# Fitting a helical minibinder to a PTS EIIA domain

A surface of small side chains, exposed backbone and scattered carboxylates poses an awkward chemical problem: a binder must cover the nonpolar patches without stranding the polar groups between them. That was the task on this PTS EIIA type-4 domain-containing protein from Gemmatimonadota.

Target sequence: MSDGVEQETPVRAIVAGHGTFASGIISAVDQITGRGGQFVAFSNTGLGLDDIQGTLAAALDASHARVIFTDLPAGSCTMAVRRMIRDRPGVLLVTGINLSLLLDFAMQDDADPAHAVQAALDRGRASMVVHGA

Starting binder: QKKMSRADKIFLEQLENTLKNLEKEKERAIKAAKKDGDSSEKKVVFVKVFFKKRIRTARRLKERFLKANQ

In silico complex, binder last:
């Protein structure tokens, strides 16, 4: 017998970036794991820095996400998020992500956000190796 | 009375595109499941349930985003 209460997949994180970076990396996580539904894609296309900050704040509030992933360590998305989260304790920013990082985060759906983020960061860093050198 | 900014409208379009893409993916997955022979009926049910949850999440996010901008 079901629980009698319909559950939605909670949104755990926003992915923000240039062009189709966010939707593309989420699509790859979803293809591999079926777990892409925990992410919301945000593209900065057509937006200036102040626009990004306000709209990302509204998206964060609407999603109840506690983590934001950005494509680069700097730039308009990252700067907007850094400004926005100063007064939102418990919201974490992870910059410059790769697919391995996001995959690992997606598989830790029950973990504390800070623990999940740190583990995902470690896995993402470890995935970048040089062969043939 | 808060008006929706141009940036909010652009992000709303991104959310609407996500919903459109989910509906298209659902239709494609149902067609693929129907071609899978003896297991097709069970697979169609699984696909419908999987996408129902995903579409609901995306729709409710859009609704909350619109409400927050009023």
């Amino acid at each position: 017998m079901s629980d009698g209460v319909e559950q939605e997949t909670p949104v755990r994180a926003i992915v923000a970036g240039h062009g189709t970076f966010a939707s593309g990396i989420i699509s790859a996580v979803d293809q591999i794991t079926g777990r892409g539904g925990q992410f919301v894609a945000f593209s900065n296309t057509g937006l200036g820095l102040d626009d990004i900050q306000g709209t990302l704040a509204a998206a964060l509030d609407a999603s109840h996400a506690r983590v934001i992933f950005t494509d680069l360590p700097a730039g308009s998305c990252t700067m907007a998020v850094r400004r926005m989260i100063r007064d939102r304790p418990g919201v974490l920013l992870v910059t410059g992500i790769n697919l391995s990082l996001l995959l690992d985060f997606a598989m830790q759906d029950d973990a504390d956000p800070a623990h999940a983020v740190q583990a995902a960061l470690d896995r993402g860093r470890a995935s970048m190796v040089v062969h043939g050198a | 009375q808060k008006k929706m900014s141009r940036a909010d409208k652009i992000f709303l379009e991104q959310l609407e595109n996500t919903l459109k893409n989910l509906e298209k993916e659902k239709e494609r997955a149902i067609k693929a499941a129907k071609k899978d022979g003896d297991s097709s009926e069970k697979k169609v049910v699984f696909v419908k349930v999987f996408f129902k949850k995903r579409i609901r999440t995306a729709r409710r996010l859009k609704e909350r985003f619109l409400k927050a901008n009023q």

All structures and binding outcomes here are predictions, with no measured affinities behind them.

On the binder's first helix, Arg6 paired with target Asp51, and Phe11 lay against target Phe42, Thr55 and Ala59. On its second, Arg54 paired with target Asp30, and Leu61 covered target Val40, Ala62 and Ser63. Each step was made from, and compared with, the best design so far, called the parent.

## The target's Asp51 helix and N-terminal loop

The first change, A7G, increased predicted affinity. Ala7, early in the binder's first helix, had rested against target Asp51, whereas glycine only grazed Leu47, Asp51 and Thr55. Glycine usually costs helix stability, but removing the methyl group may have eased a tight approach. The change was kept.

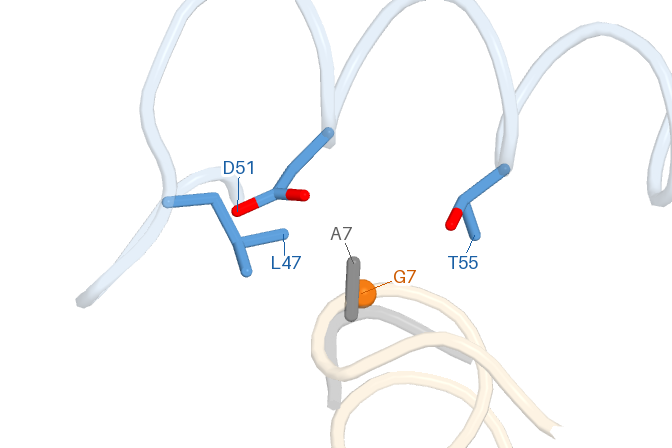
A7G beside target Leu47, Asp51 and Thr55, with the old side chain in gray, the new residue in orange and the target in blue. Throughout, dashed lines are the polar contacts of just the one model drawn; the text counts only contacts that most of the models share.

With T57I, predicted affinity decreased sharply. On the second helix, Thr57 had touched target Thr9 and hydrogen-bonded to its backbone. Isoleucine lay against target Pro10 instead, and binder Phe50 settled onto target Gly34. The new packing apparently did not repay the loss of the hydroxyl beside exposed backbone.

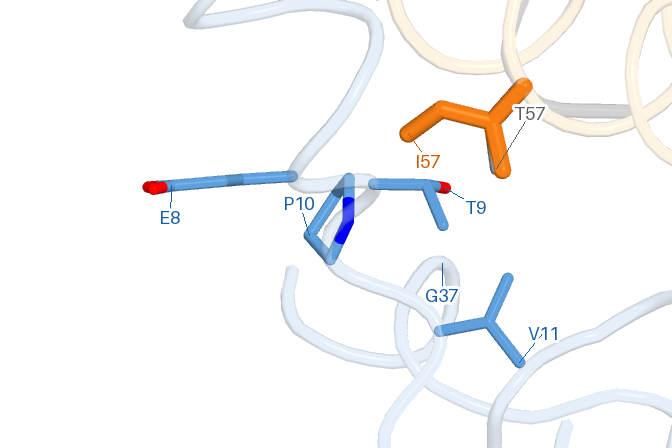
T57I with target Glu8, Thr9, Pro10, Val11 and Gly37.

The second-helix pair F50L and F65Y came out behind in the prediction. Leu50, like phenylalanine, scarcely reached target Gly34. Tyr65 kept target Ala58 and Ala59 but exchanged Thr55 for Ala62, and binder Asp8 lost its hydrogen bonds to Thr55. That loss may have mattered, though neither change was tested alone.

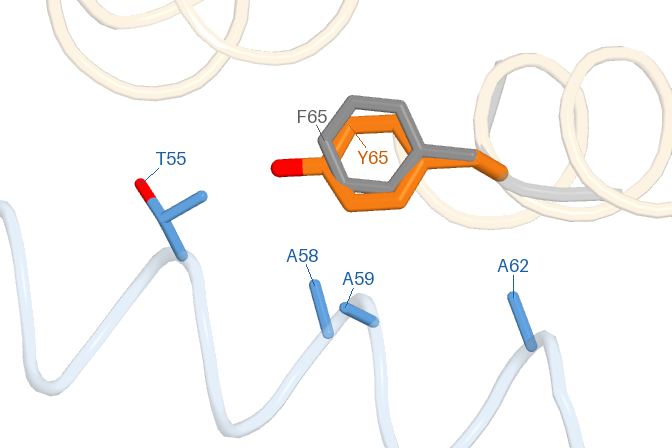
F65Y with target Thr55, Ala58, Ala59 and Ala62.

Together, K52R, T57Q and F65W were expected to hurt considerably. Binder position 52 stayed off the target, while Gln57 kept the bond to target Thr9's backbone and leaned on Glu8. Trp65 moved from target Thr55 toward Ala62, as tyrosine had. Binder Phe11 and Arg64 lost their packing against target Val40 and Ala62, respectively, so the larger side chains may have disturbed their neighbours.

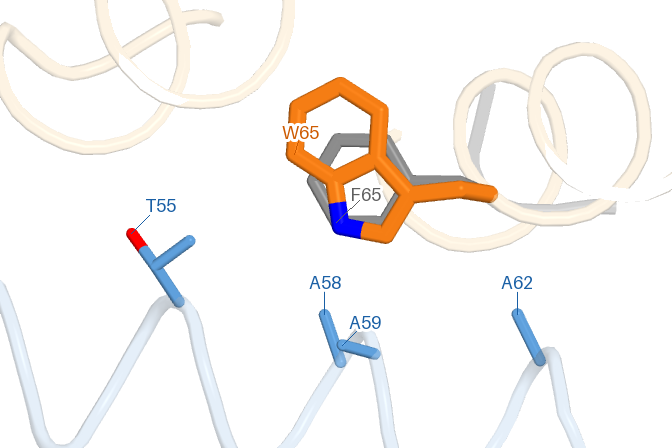
F65W beside target Thr55, Ala58, Ala59 and Ala62.

L61P brought a large decrease in predicted affinity. Of leucine's target partners, Val40, Ala62 and Ser63, proline retained only Val40. The binder shifted, pressing Arg6 against target Asp51 and Ile10 against Asp51 and Thr55, while losing hydrogen bonds to target Gly46 and Thr55. Proline has less reach and no amide hydrogen, so it probably compromised both the packing and the helix.

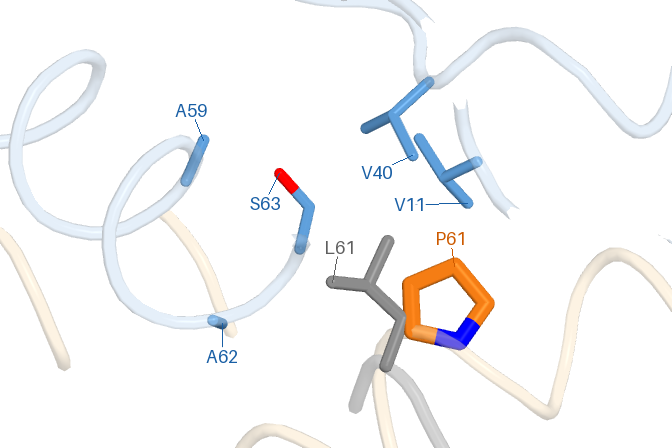
L61P among target Val11, Val40, Ala59, Ala62 and Ser63.

The next step combined K52R, T57Y and F65V, and fell behind the parent in the prediction. Arg52 gained a salt bridge to target Asp3, and Tyr57 transferred its packing and backbone hydrogen bond from target Thr9 to Val11. Val65 gave up phenylalanine's contacts and merely brushed target Ala62. The binder again shifted, with the same first-helix gains and losses as under L61P, which may have offset the new polar contacts.

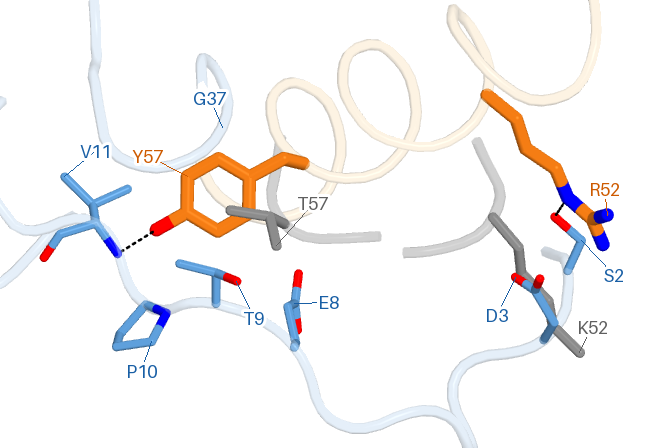
T57Y and K52R near target Ser2, Asp3 and Glu8 through Val11.

## The Asp30 edge and the central patch

Predicted affinity increased with T18Q, F50H and R60V. Gln18 just reached target Ala41, where threonine had had no lasting partner. His50 sat against target Gly34 and hydrogen-bonded to Asp30, which a phenyl ring cannot do, and binder Arg54 gained packing against target Asp30 and Gly36. Val60 surrendered a salt bridge to target Glu8, and binder Phe11 lost target Val40. A better polar match around Asp30 is a plausible explanation, but the credit belongs to the trio, all of which entered the parent.

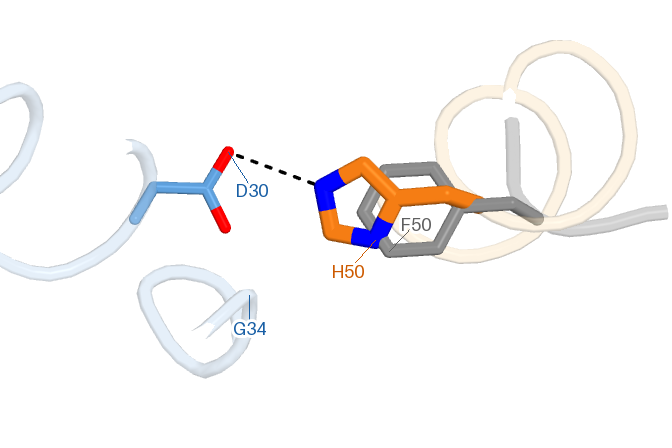
F50H with target Asp30 and Gly34.

F11V with R56E came out far behind in the prediction. In the parent, Phe11 covered target Phe42, Thr55 and Ala59, and Arg56 formed a salt bridge with target Glu8. The variant could not be placed reliably, leaving its contacts unknown. Shrinking a central aromatic residue or setting an acid beside Glu8 could each have been costly.

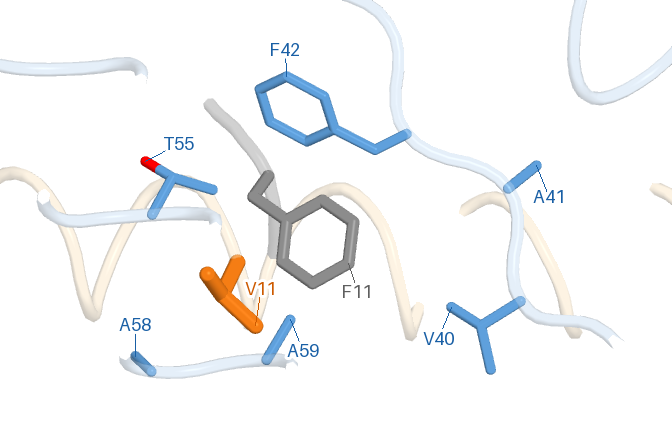
F11V with target Val40, Phe42, Thr55 and Ala59.

For L61Y and F65N, predicted affinity dropped steeply. Leu61 had fitted against target Val40, Ala62 and Ser63, and Phe65 against Ala58 and Ala59. No convincing binding arrangement emerged. Tyrosine may have been too bulky for leucine's place, although the contribution of asparagine could not be separated.

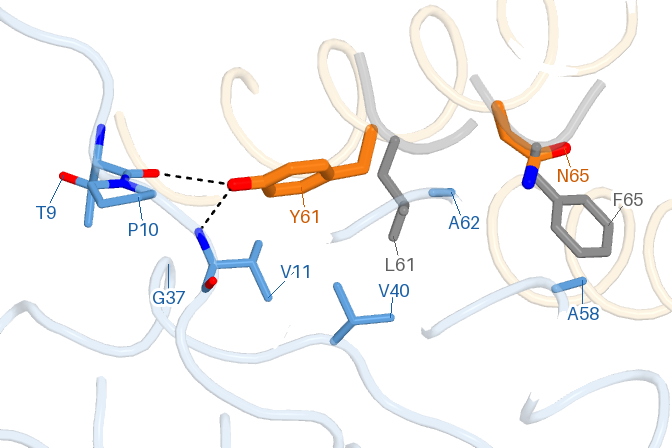
L61Y and F65N near target Val11, Val40, Ala58 and Ala62.

The combination of I10Q, F11I and R64E was expected to hurt badly. It altered the residues that met target Leu47, the Phe42 patch and Ala62, respectively, and left the binder's placement uncertain. Glutamine is more polar than isoleucine, isoleucine lacks phenylalanine's broad face, and glutamate cannot donate arginine's hydrogen bond to the Ala62 backbone. Any of these might have contributed.

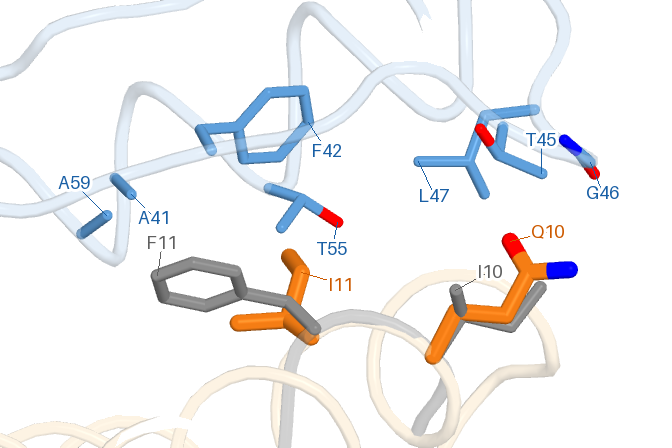
F11I and I10Q, overlaid on the parent's pose, with target Phe42, Leu47, Thr55 and Ala59.

A step carrying Q14I, R54A and R64K greatly decreased predicted affinity. Gln14 and Arg64 had hydrogen-bonded to the backbone of target Ser43 and Ala62, while Arg54 had paired with target Asp30 and lain across Gly36 and Gly37. The new geometry was unreliable, but isoleucine and alanine have no polar side-chain groups to replace those removed, and lysine preserves arginine's charge without its shape.

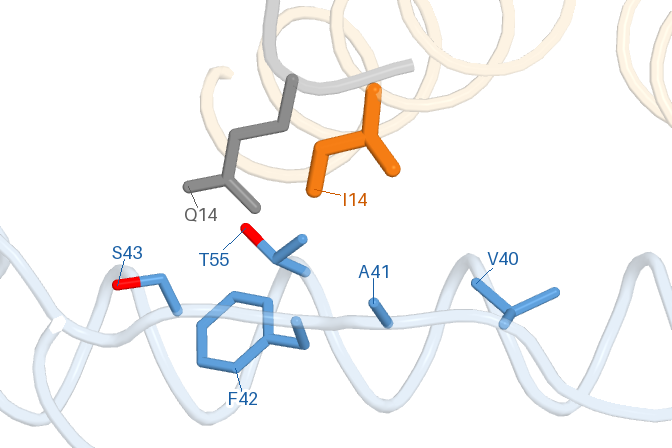
Q14I with target Val40 through Ser43 and Thr55.

## The binder's loop and second helix

G37A, in the binder's connecting loop, left predicted affinity about the same. Neither glycine nor alanine engaged the target consistently, and the parent kept glycine.

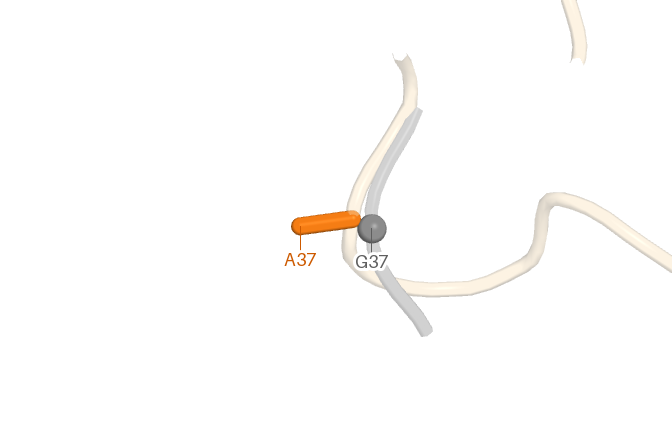
G37A, with the parent overlaid on the new pose and no target residue near enough to draw.

The binder change A58P came out behind in the prediction. Neither residue had a stable target partner, yet binder His50 and Arg54 lost their packing against target Gly34 and Gly37. Binder Phe11 regained target Val40, and Thr57 found the backbone of target Gly37. Proline probably acted indirectly, by distorting the second helix.

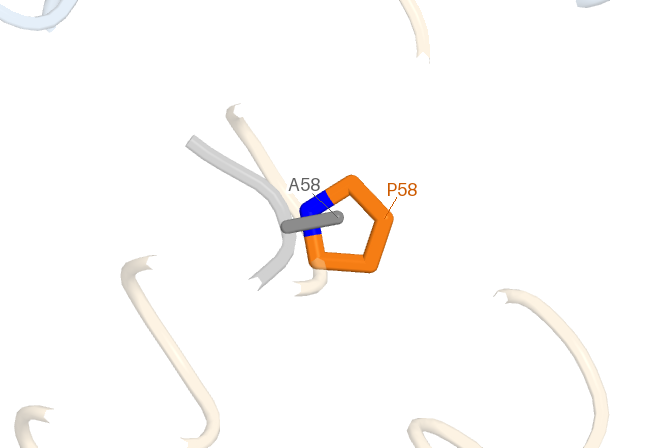
A58P, with no target residue within drawing distance.

H50E decreased predicted affinity. Histidine's contacts with target Asp30 and Gly34 vanished, as did binder Arg54's packing against Asp30 and Gly36, although binder Phe65 recovered target Thr55. Repulsion between Glu50 and the target carboxylate is a likely cause. This single change favored histidine over glutamate, without establishing how much F50H had contributed earlier.

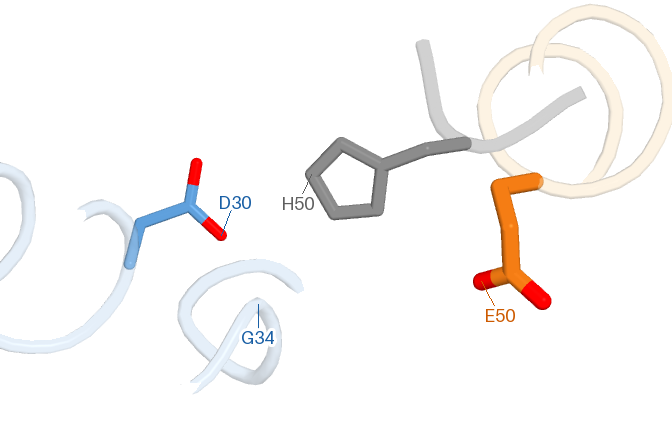
H50E beside target Asp30 and Gly34.

## The target's Ser43 strand and neighbouring helix

Changing I10Y, Q14K and R56S at once put the design far behind in the prediction. The original residues had supplied packing against target Leu47, a hydrogen bond to the Ser43 backbone and a salt bridge to Glu8. With no trustworthy model of the new complex, crowding by tyrosine, a poorly matched lysine and a lost charge pair all remained possibilities.

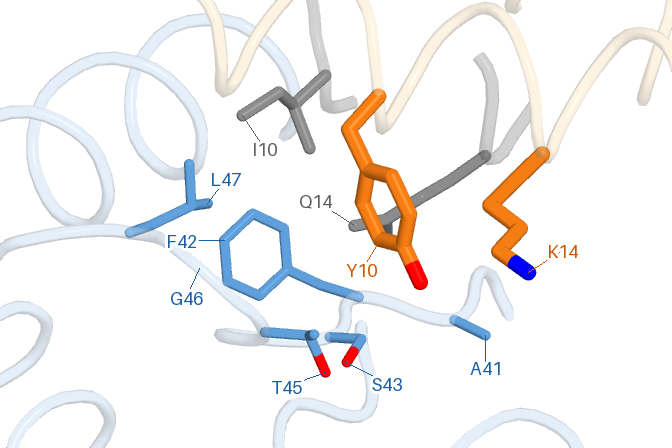
I10Y and Q14K with target Phe42, Ser43, Gly46 and Leu47.

N21E with F65T was expected to help, and both were kept. Position 21, on the first helix, had no persistent target contact before or after. Thr65 gave up phenylalanine's packing against target Ala58 and Ala59 and only skimmed Ala62. Meanwhile binder Phe11 regained target Val40, and binder Thr57 settled against target Thr9 and Pro10. A smaller residue at 65 may have let the helices seat better, but valine and asparagine there had belonged to losing combinations, and an effect of Glu21 could not be excluded.

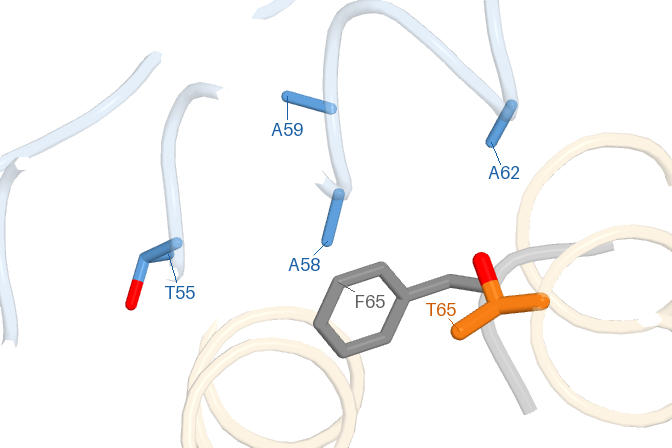
F65T with target Thr55, Ala58, Ala59 and Ala62.

## The whole interface

That step gave the best design, which carried A7G, T18Q, N21E, F50H, R60V and F65T. It came out far ahead of the start in the prediction, with a confidently modelled interface.

Final binder: QKKMSRGDKIFLEQLENQLKELEKEKERAIKAAKKDGDSSEKKVVFVKVHFKKRIRTARVLKERTLKANQ

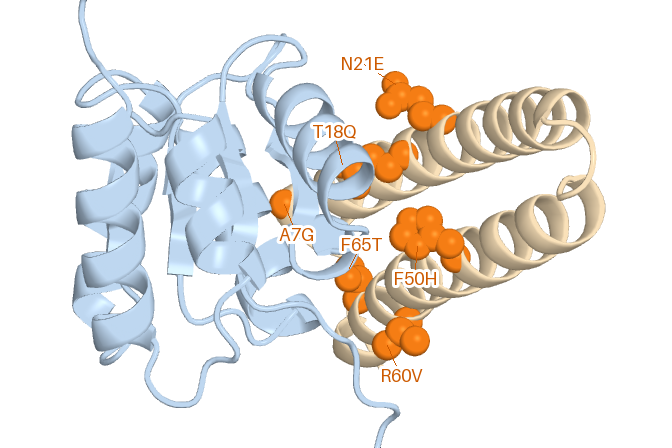
The final complex, with the target in pale blue, the binder in pale orange and side chains that differ from the start as orange spheres.

The predictions favored a nonpolar centre, with binder Ile10 against target Leu47, Phe11 across target Val40, Thr55, Ala58 and Ala59, and Leu61 against target Val40, Ala62 and Ser63. Around it they favored side chains able to hydrogen-bond to target backbone: Gln14 to Ser43, Gln18 to Ala41, and Arg64 to Gln7 and Ala62. The target's acids took complementary partners, with binder Arg6 at Asp51 and both His50 and Arg54 at Asp30. Much of this rests on contacts and grouped changes, so individual contributions remain uncertain.

On the binder's second helix, threonine was preferred to isoleucine at 57, and an aromatic ring at 65 was dispensable in the final context. The predictions argued against proline in that helix, even away from the target, against an acid facing target Asp30, and against replacing several central packing or backbone-binding residues at once.